Engineer: The target is the bacterial glycine cleavage system H protein: MSIPQELYYTKDHEWLRKEGDEVVIGITRFAADQLGDVVFVELPQVEDTLQMGGTFGVVESVKAASDLFSPITGQVIATNPDLAEAPELVNEDPYGKGWMLRLKPEDPAQMDALLTAQAYTAWLETCSSFAVRFGQNLTL

The starting minibinder is: MSEKEEEKRKKKEKQLDLRYDRFLKVLVKYLDTGELTPEEAEEHLEQVERKLRERRGEGFVDLAEKFEKMVEEVREYVRELKRRQ

Predicted starting complex, target first:
């Protein structure tokens, strides 16, 4: 399983890519694989303010749903318009076309609390399942 | 209802249509691959039906009728699979 080396990660399997003074966020291939075929993604609205560690949306497959947590505090600049009609992009290209939202960070220093690719890889060796965070009821 | 409110309702209805269509197609795919048992699929179909009743109460009657029919078609497929056991 390839872990992009230039990204930052959370223990909840979100990734963050720095792009100038903005960041792009999505879920990792590990998370997408654990969910199976993604059929629905709920995302915030542009201009919403997110809190580091707070929920921003939901990702859902036939087997499970999971809350999505923001890696950083910031304001939503954009959301991926393709995911409404093509949520399978989350499985097919989680680090590229499957991106979820773009934020303007309130405090870029918060990135210091995120995991490097090496730290996330080590975390995955201790984490055998995504299931602890899954709700039992689908959101539908 | 204003044009803006009609556009929002139309957009939501399109999103719900895509959501339920994809859910049911993936459910059938998983029945075909054996990733879901017929019993598990029945449980998921019941959840969809409950949600469709809520959507009907929200005014999405045509959408609910469409997907109630599709759910019944999938349910018949589940019954056929169980008869082949």
């Amino acid at each position: 399983m390839s872990i992009p080396q230039e990204l930052y990660y959370t223990k909840d399997h979100e990734w963050l890519r720095k792009e100038g003074d903005e960041v792009v966020i999505g879920i990792t291939r590990f998370a997408a694989d654990q969910l199976g075929d993604v059929v629905f993604v709920e995302l915030p609205q542009v201009e919403d303010t997110l809190q580091m560690g707070g929920t921003f949306g939901v990702v859902e497959s036939v087997k499970a749903a999971s809350d999505l947590f923001s890696p950083i505090t910031g304001q939503v600049i954009a959301t991926n318009p393709d995911l409404a009609e093509a949520p399978e992009l989350v499985n097919e290209d989680p680090y590229g076309k499957g991106w979820m939202l773009r934020l303007k960070p309130e405090d870029p220093a918060q990135m210091d609390a995120l995991l490097t690719a090496q730290a996330y890889t080590a975390w995955l060796e201790t984490c055998s399942s995504f299931a602890v965070r899954f709700g039992q009821n689908l959101t539908l | 209802m204003s044009e803006k409110e009609e556009e929002k309702r139309k957009k939501k209805e399109k999103q719900l249509d895509l959501r339920y269509d994809r859910f049911l197609k993936v459910l059938v795919k998983y029945l075909d691959t054996g990733e879901l048992t017929p019993e598990e699929a029945e449980e998921h179909l019941e959840q969809v039906e409950r949600k469709l009743r809520e959507r009907r109460g929200e005014g999405f009657v045509d959408l609910a009728e469409k997907f109630e029919k599709m759910v019944e078609e999938v349910r018949e497929y589940v019954r056929e699979l169980k008869r082949r056991q």

Analyst: All structures and binding effects here are computed predictions, not measurements.

Engineer: The first trial pairs F23Y with L36W. The binder's F23, in helix 1, rests against target V62, L138 and L140, while its loop residue L36 grazes V62. How would this variant fare?

Analyst: Likely worse than the starting design, which stays our baseline. Y23 keeps the same partners and W36 settles against target V62, but binder V48 loses target L140. Burying a hydroxyl or fitting a larger ring may be costly; neither edit is isolated.

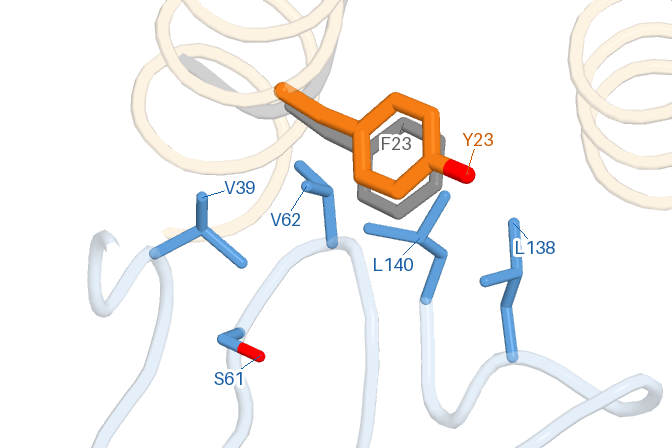
F23Y beside target V62, L138 and L140, with the old side chain gray, the new one orange and target residues blue. Each close-up shows one of several predicted models, with close polar atoms joined by dashes; the description keeps to bonds found in a majority of the models.

Engineer: Binder R19, in helix 1, touches target F40 and L140, salt-bridges E60 and hydrogen-bonds T139. The binder's loop residue E35 pairs with target K63. Summarise the consequence of R19V with E35R.

Analyst: Greatly reduced predicted binding. The variant cannot be placed reliably, so its contacts are unknown. Both edits remove a charge that complements the target, which plausibly hurts.

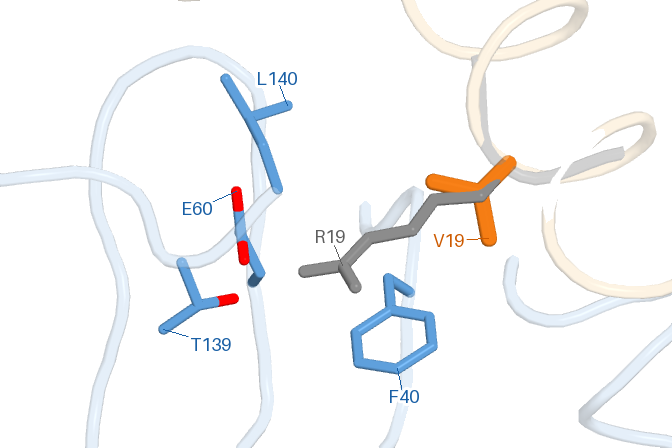
R19V, overlaid on the earlier design's pose, near target F40, E60, T139 and L140.

Engineer: Binder V26, in helix 1, sits against target D37, V39 and V62. Does V26K improve on the baseline?

Analyst: No, predicted binding declines sharply. K26 forms a salt bridge with target D37 and keeps V39 but loses V62, and binder L18 leaves target E85. A new ion pair apparently cannot repay putting a charge between two valines.

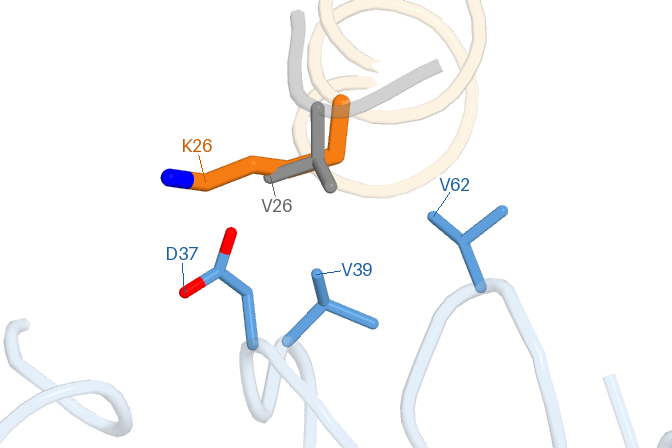
V26K with target D37, V39 and V62.

Engineer: Binder R22, in helix 1, lies against target V39 and P87. Should R22Y bind worse than the baseline?

Analyst: Yes, it is predicted to be far worse. Y22 keeps both partners, while binder V26 loses target D37. A rigid ring may disturb how the helix seats, though the contacts hardly explain so large a drop.

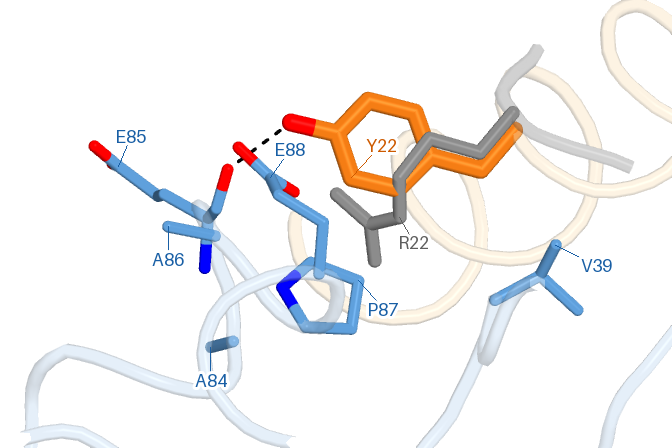
R22Y near target V39, E85 and P87.

Engineer: Binder Q47, in helix 2, only brushes target L138 and L140. Should Q47F go into affinity maturation?

Analyst: No, it undermines modelled binding. F47 packs against both leucines and binder H44 reaches target V62, but binder V48 loses L140. The ring may displace existing packing around the target's tail.

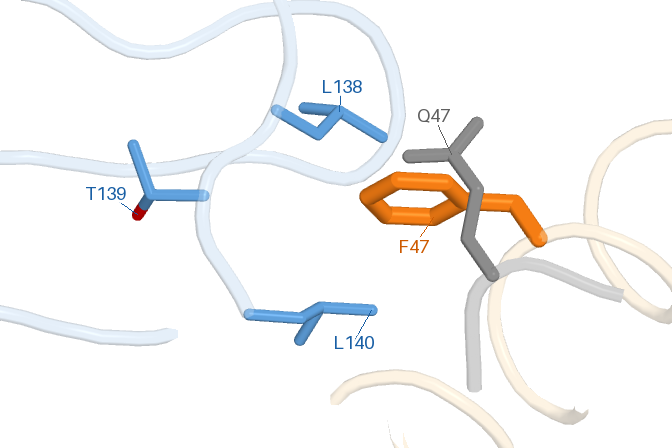
Q47F alongside target L138, T139 and L140.

Engineer: Binder F23 contacts target V62, L138 and L140, and binder R55, in helix 2, hydrogen-bonds the L140 backbone. Does F23M with R55Y gain affinity?

Analyst: No, predicted affinity is about unchanged, so the baseline stays. M23 shifts to target V39 and E60, and Y55 finds no stable partner. Binder H44 gains target V62, while binder K14 and L18 lose target E85 and R19 loses its bond to target T139. Gains and losses may cancel.

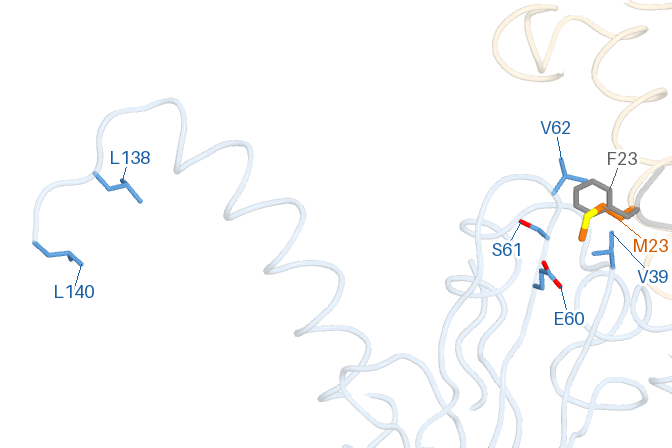
F23M among target V39, E60, V62, L138 and L140.

Engineer: Binder Y30, in helix 1, hydrogen-bonds both backbone and side chain of target D37 and packs against D37, V62 and K63. Were the binder to carry Y30R, how would it fare?

Analyst: Far worse in the prediction, with no dependable bound arrangement. Arginine could in principle pair with aspartate, but it probably cannot reproduce tyrosine's combination of flat packing surface and well-placed hydroxyl.

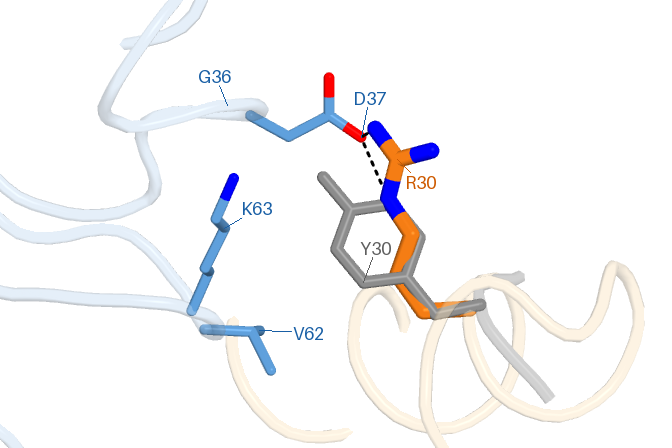
Y30R with target G36, D37, V62 and K63.

Engineer: Back to binder V26, nestled against target D37, V39 and V62. What is the consequence of V26S?

Analyst: Reduced predicted binding. S26 only skims those residues, and new contacts from binder R22, L36 and Q47 do not compensate. Together with the lysine result, this suggests the site needs nonpolar filling.

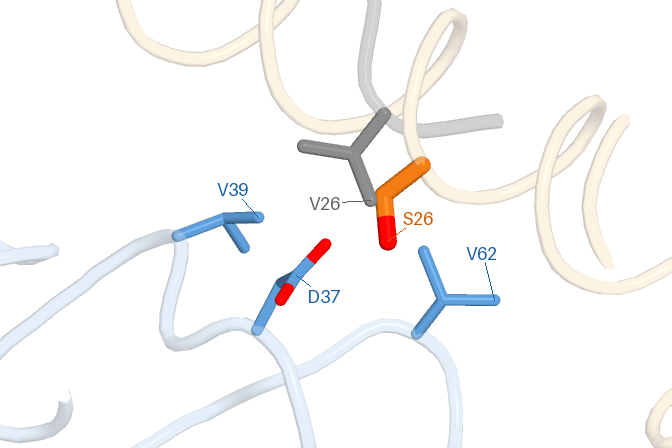
V26S facing target D37, V39 and V62.

Engineer: Binder K29, in helix 1, forms a salt bridge with target D37. Does K29N improve binding?

Analyst: No, computed binding declines. N29 holds no lasting contact, although binder R22 gains a hydrogen bond to the target's E85 backbone. The shorter, neutral amide presumably cannot replace the charge pair.

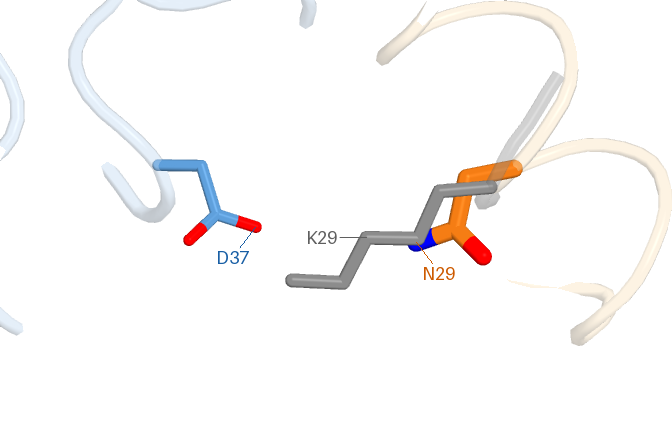
K29N and target D37.

Engineer: Returning to binder R22 and its contacts with target V39 and P87, should R22W bind worse than the baseline?

Analyst: Yes, it is expected to bind worse. W22 keeps both, adds target E88 and hydrogen-bonds the E85 backbone, and binder L18 and Q47 gain contacts too. Yet binder V26 loses target D37, as with tyrosine, hinting that rings here unsettle the neighbouring packing.

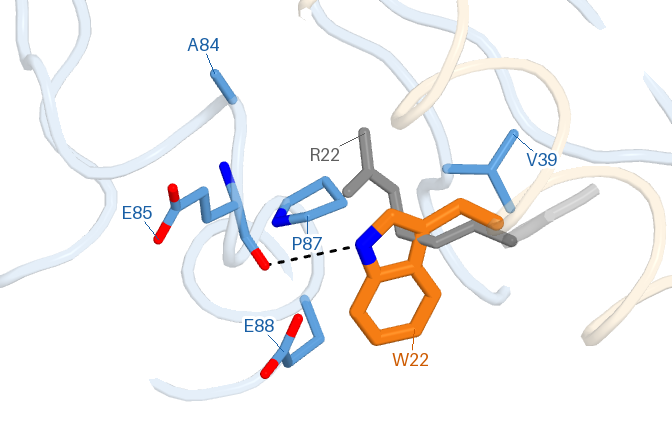
R22W near target V39, E85, P87 and E88.

Engineer: Should F23M alone, replacing the binder ring that meets target V62, L138 and L140, go into maturation?

Analyst: It is optional, since predicted binding seems unaffected, and it is not carried forward. M23 again moves to target V39 and E60. Binder R19 and V48 lose contacts with the target's tail, while R22 and H44 gain others. Flexible, nonpolar methionine seems to offer comparable packing.

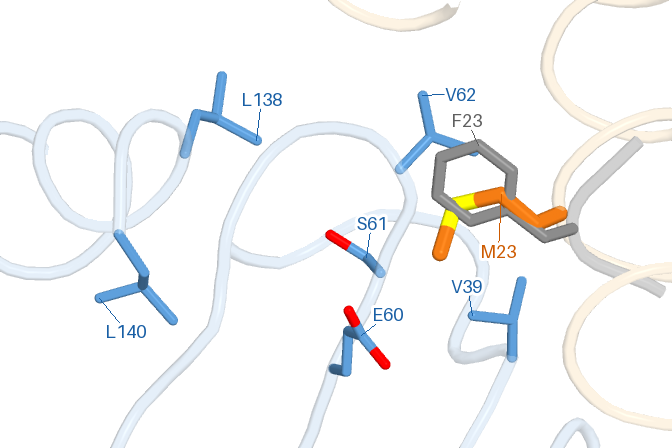
F23M beside target V39, E60, V62, L138 and L140.

Engineer: Binder R22 leans on target V39 and P87, and binder R55 bonds to the target's L140 backbone. Is R22A with R55Y a gain in affinity?

Analyst: Yes, predicted affinity improves, and this becomes the baseline. A22 touches only V39, and Y55 has no steady partner. Binder F23 gains target V39 and binder H44 gains V62, while some tail contacts go. Small, helix-friendly alanine may let the helix seat better. R55Y looks neutral alongside F23M, which points toward R22A, but alanine is not tested alone.

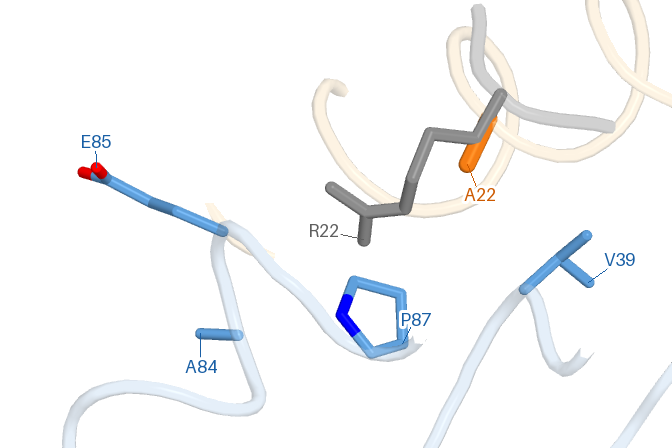
R22A with target V39, A84, E85 and P87.

Engineer: Binder H44, in helix 2, now touches target V62. Does H44K improve on this baseline?

Analyst: Yes, modelled binding improves, and the edit is kept. K44 still packs against V62 and adds a hydrogen bond to its backbone. Lysine's long chain probably supplies the packing while its amine reaches the carbonyl.

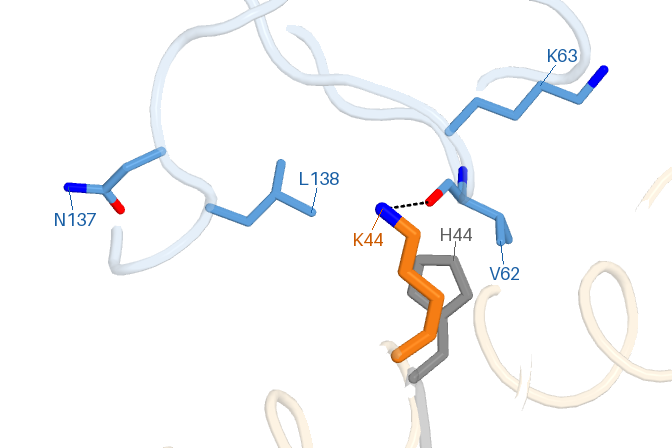
H44K near target V62, K63, N137 and L138.

Engineer: In binder helix 1, L27 grazes target V62 and K29 pairs with target D37. Should L27W with K29N bind worse?

Analyst: Yes, far worse by prediction, and no trustworthy pose emerges. K29N is already unfavorable alone on the starting design. Tryptophan may add crowding, but its share is uncertain.

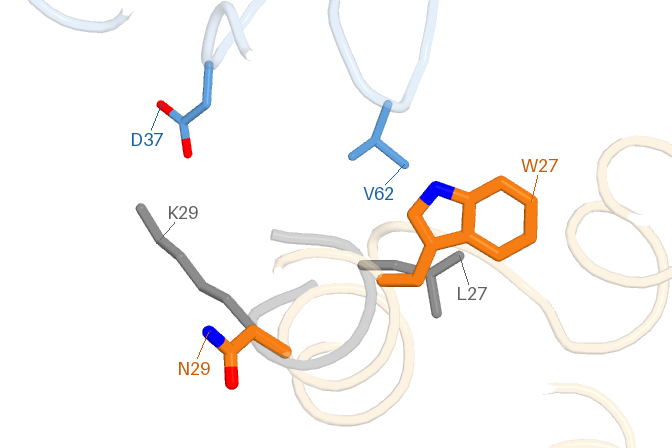
L27W and K29N with target D37 and V62.

Engineer: Binder F23 now contacts target V39, E60 and V62. Binder K51, in helix 2, touches target T139 and bonds to its backbone. Should F23V with K51F go forward?

Analyst: No, the pair weakens predicted binding. V23 retains only V39, and F51 exchanges the T139 contacts for packing against target L140. Valine's short reach, the lost hydrogen bond or both could be responsible.

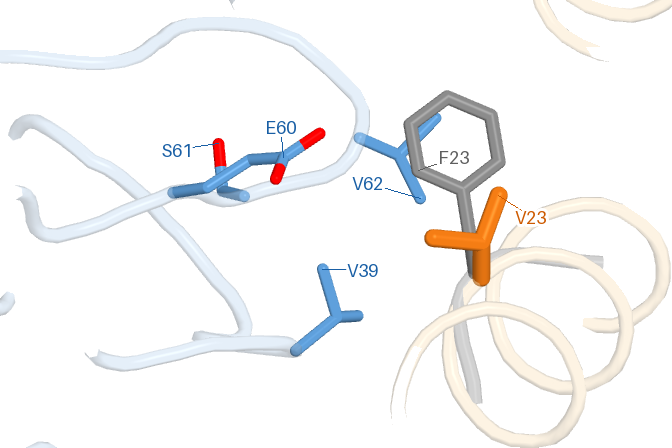
F23V facing target V39, E60, S61 and V62.

Engineer: Binder L18, in helix 1, rests on target A84 and E85. Is L18H a gain-of-affinity edit?

Analyst: No, it reduces predicted affinity. H18 keeps only E85, and binder K44 stops packing against target V62. The more polar ring probably suits the alanine's methyl group less well.

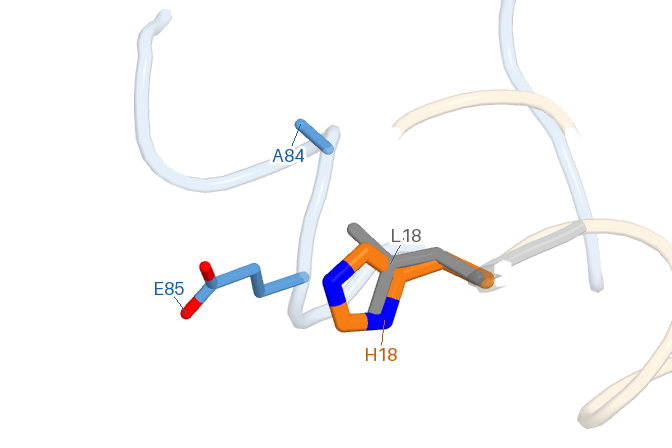
L18H beside target A84 and E85.

Engineer: Were L18K to replace that same leucine against target A84 and E85, how would the binder fare?

Analyst: Likely worse than the baseline. K18 touches E85 and bonds to its backbone, but forms no salt bridge. The A84 contact and binder K44's packing vanish again, suggesting that leucine's nonpolar shape matters more than the nearby charge.

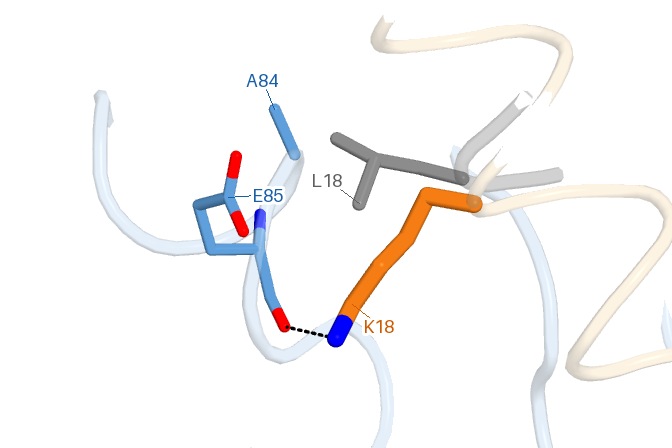
L18K beside target A84 and E85.

Engineer: Binder R19 now touches target F40, salt-bridges E60 and bonds to the L140 backbone. Summarise the consequence of R19Y.

Analyst: Enhanced predicted binding, making this the baseline. Y19 packs against target F40, E60 and L140 and hydrogen-bonds E60 and the T139 backbone. Binder Q15 and L16 gain target L140, and binder F23 trades V39 for L138. Tyrosine seems to serve both the greasy and polar parts of this patch, which the earlier valine could not.

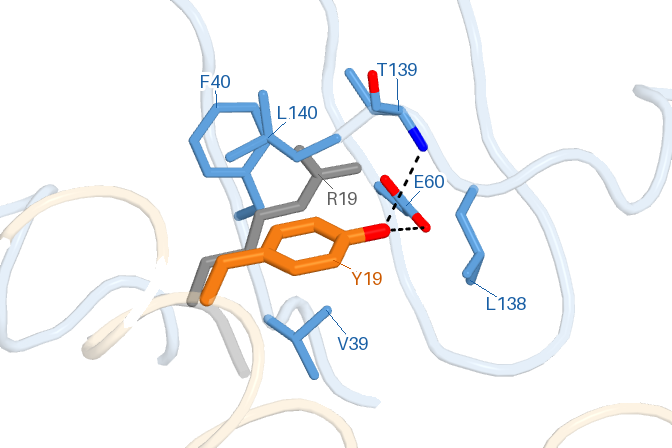
R19Y among target F40, E60, T139 and L140.

Engineer: Binder Y20, in helix 1, touches target L138 and hydrogen-bonds the L140 backbone. Does Y20F improve binding?

Analyst: No, predicted binding declines. F20 scarcely reaches L138, and binder Y19 loses its bond to target T139, although binder E35 swaps a backbone bond for a salt bridge with target K63. The hydroxyl probably helps hold the target's tail in place.

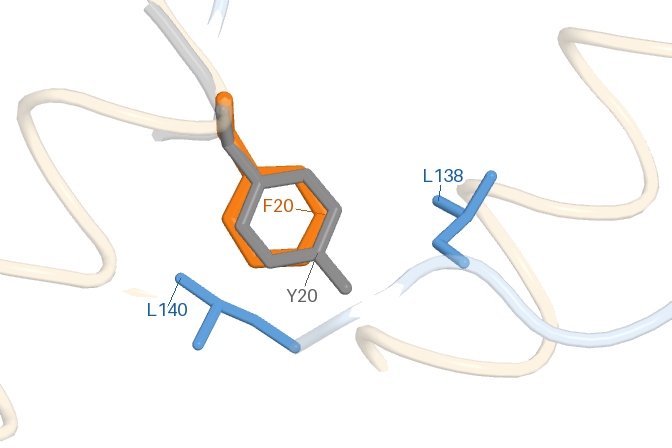
Y20F with target L138 and L140.

Engineer: Which design is best overall?

Analyst: The one carrying R19Y, R22A, H44K and R55Y. It has a confidently modelled interface and is predicted to bind far better than the start: MSEKEEEKRKKKEKQLDLYYDAFLKVLVKYLDTGELTPEEAEEKLEQVERKLREYRGEGFVDLAEKFEKMVEEVREYVRELKRRQ

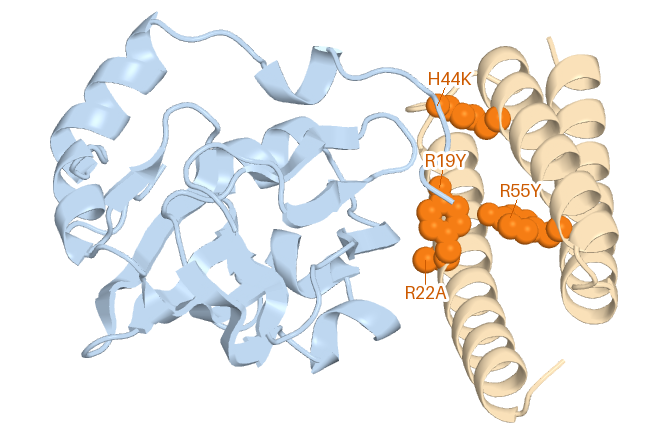
The final complex, with the target pale blue, the binder pale orange and side chains changed from the start as orange spheres.

Engineer: What does this target want from a binder?

Analyst: The predictions favor an interface carried mainly by helix 1. Around target D37, V39 and V62, they favor nonpolar valine at binder position 26, a positive charge at 29 and tyrosine at 30, supported by lysine at 44 reaching the V62 backbone. Toward target F40, E60 and the tail ending at L140, they favor tyrosines at binder 19 and 20 that both pack and hydrogen-bond. Binder 23 suits a sizeable nonpolar residue, phenylalanine or methionine, 18 suits leucine, and 22 is probably best kept small.

They disfavor polar replacements at binder 18 and 26, aromatic rings at 22, phenylalanine at 47, arginine at 30, and removing the charge at 29 or the hydroxyl at 20. Extra contacts alone are a poor guide when they come at the expense of existing packing.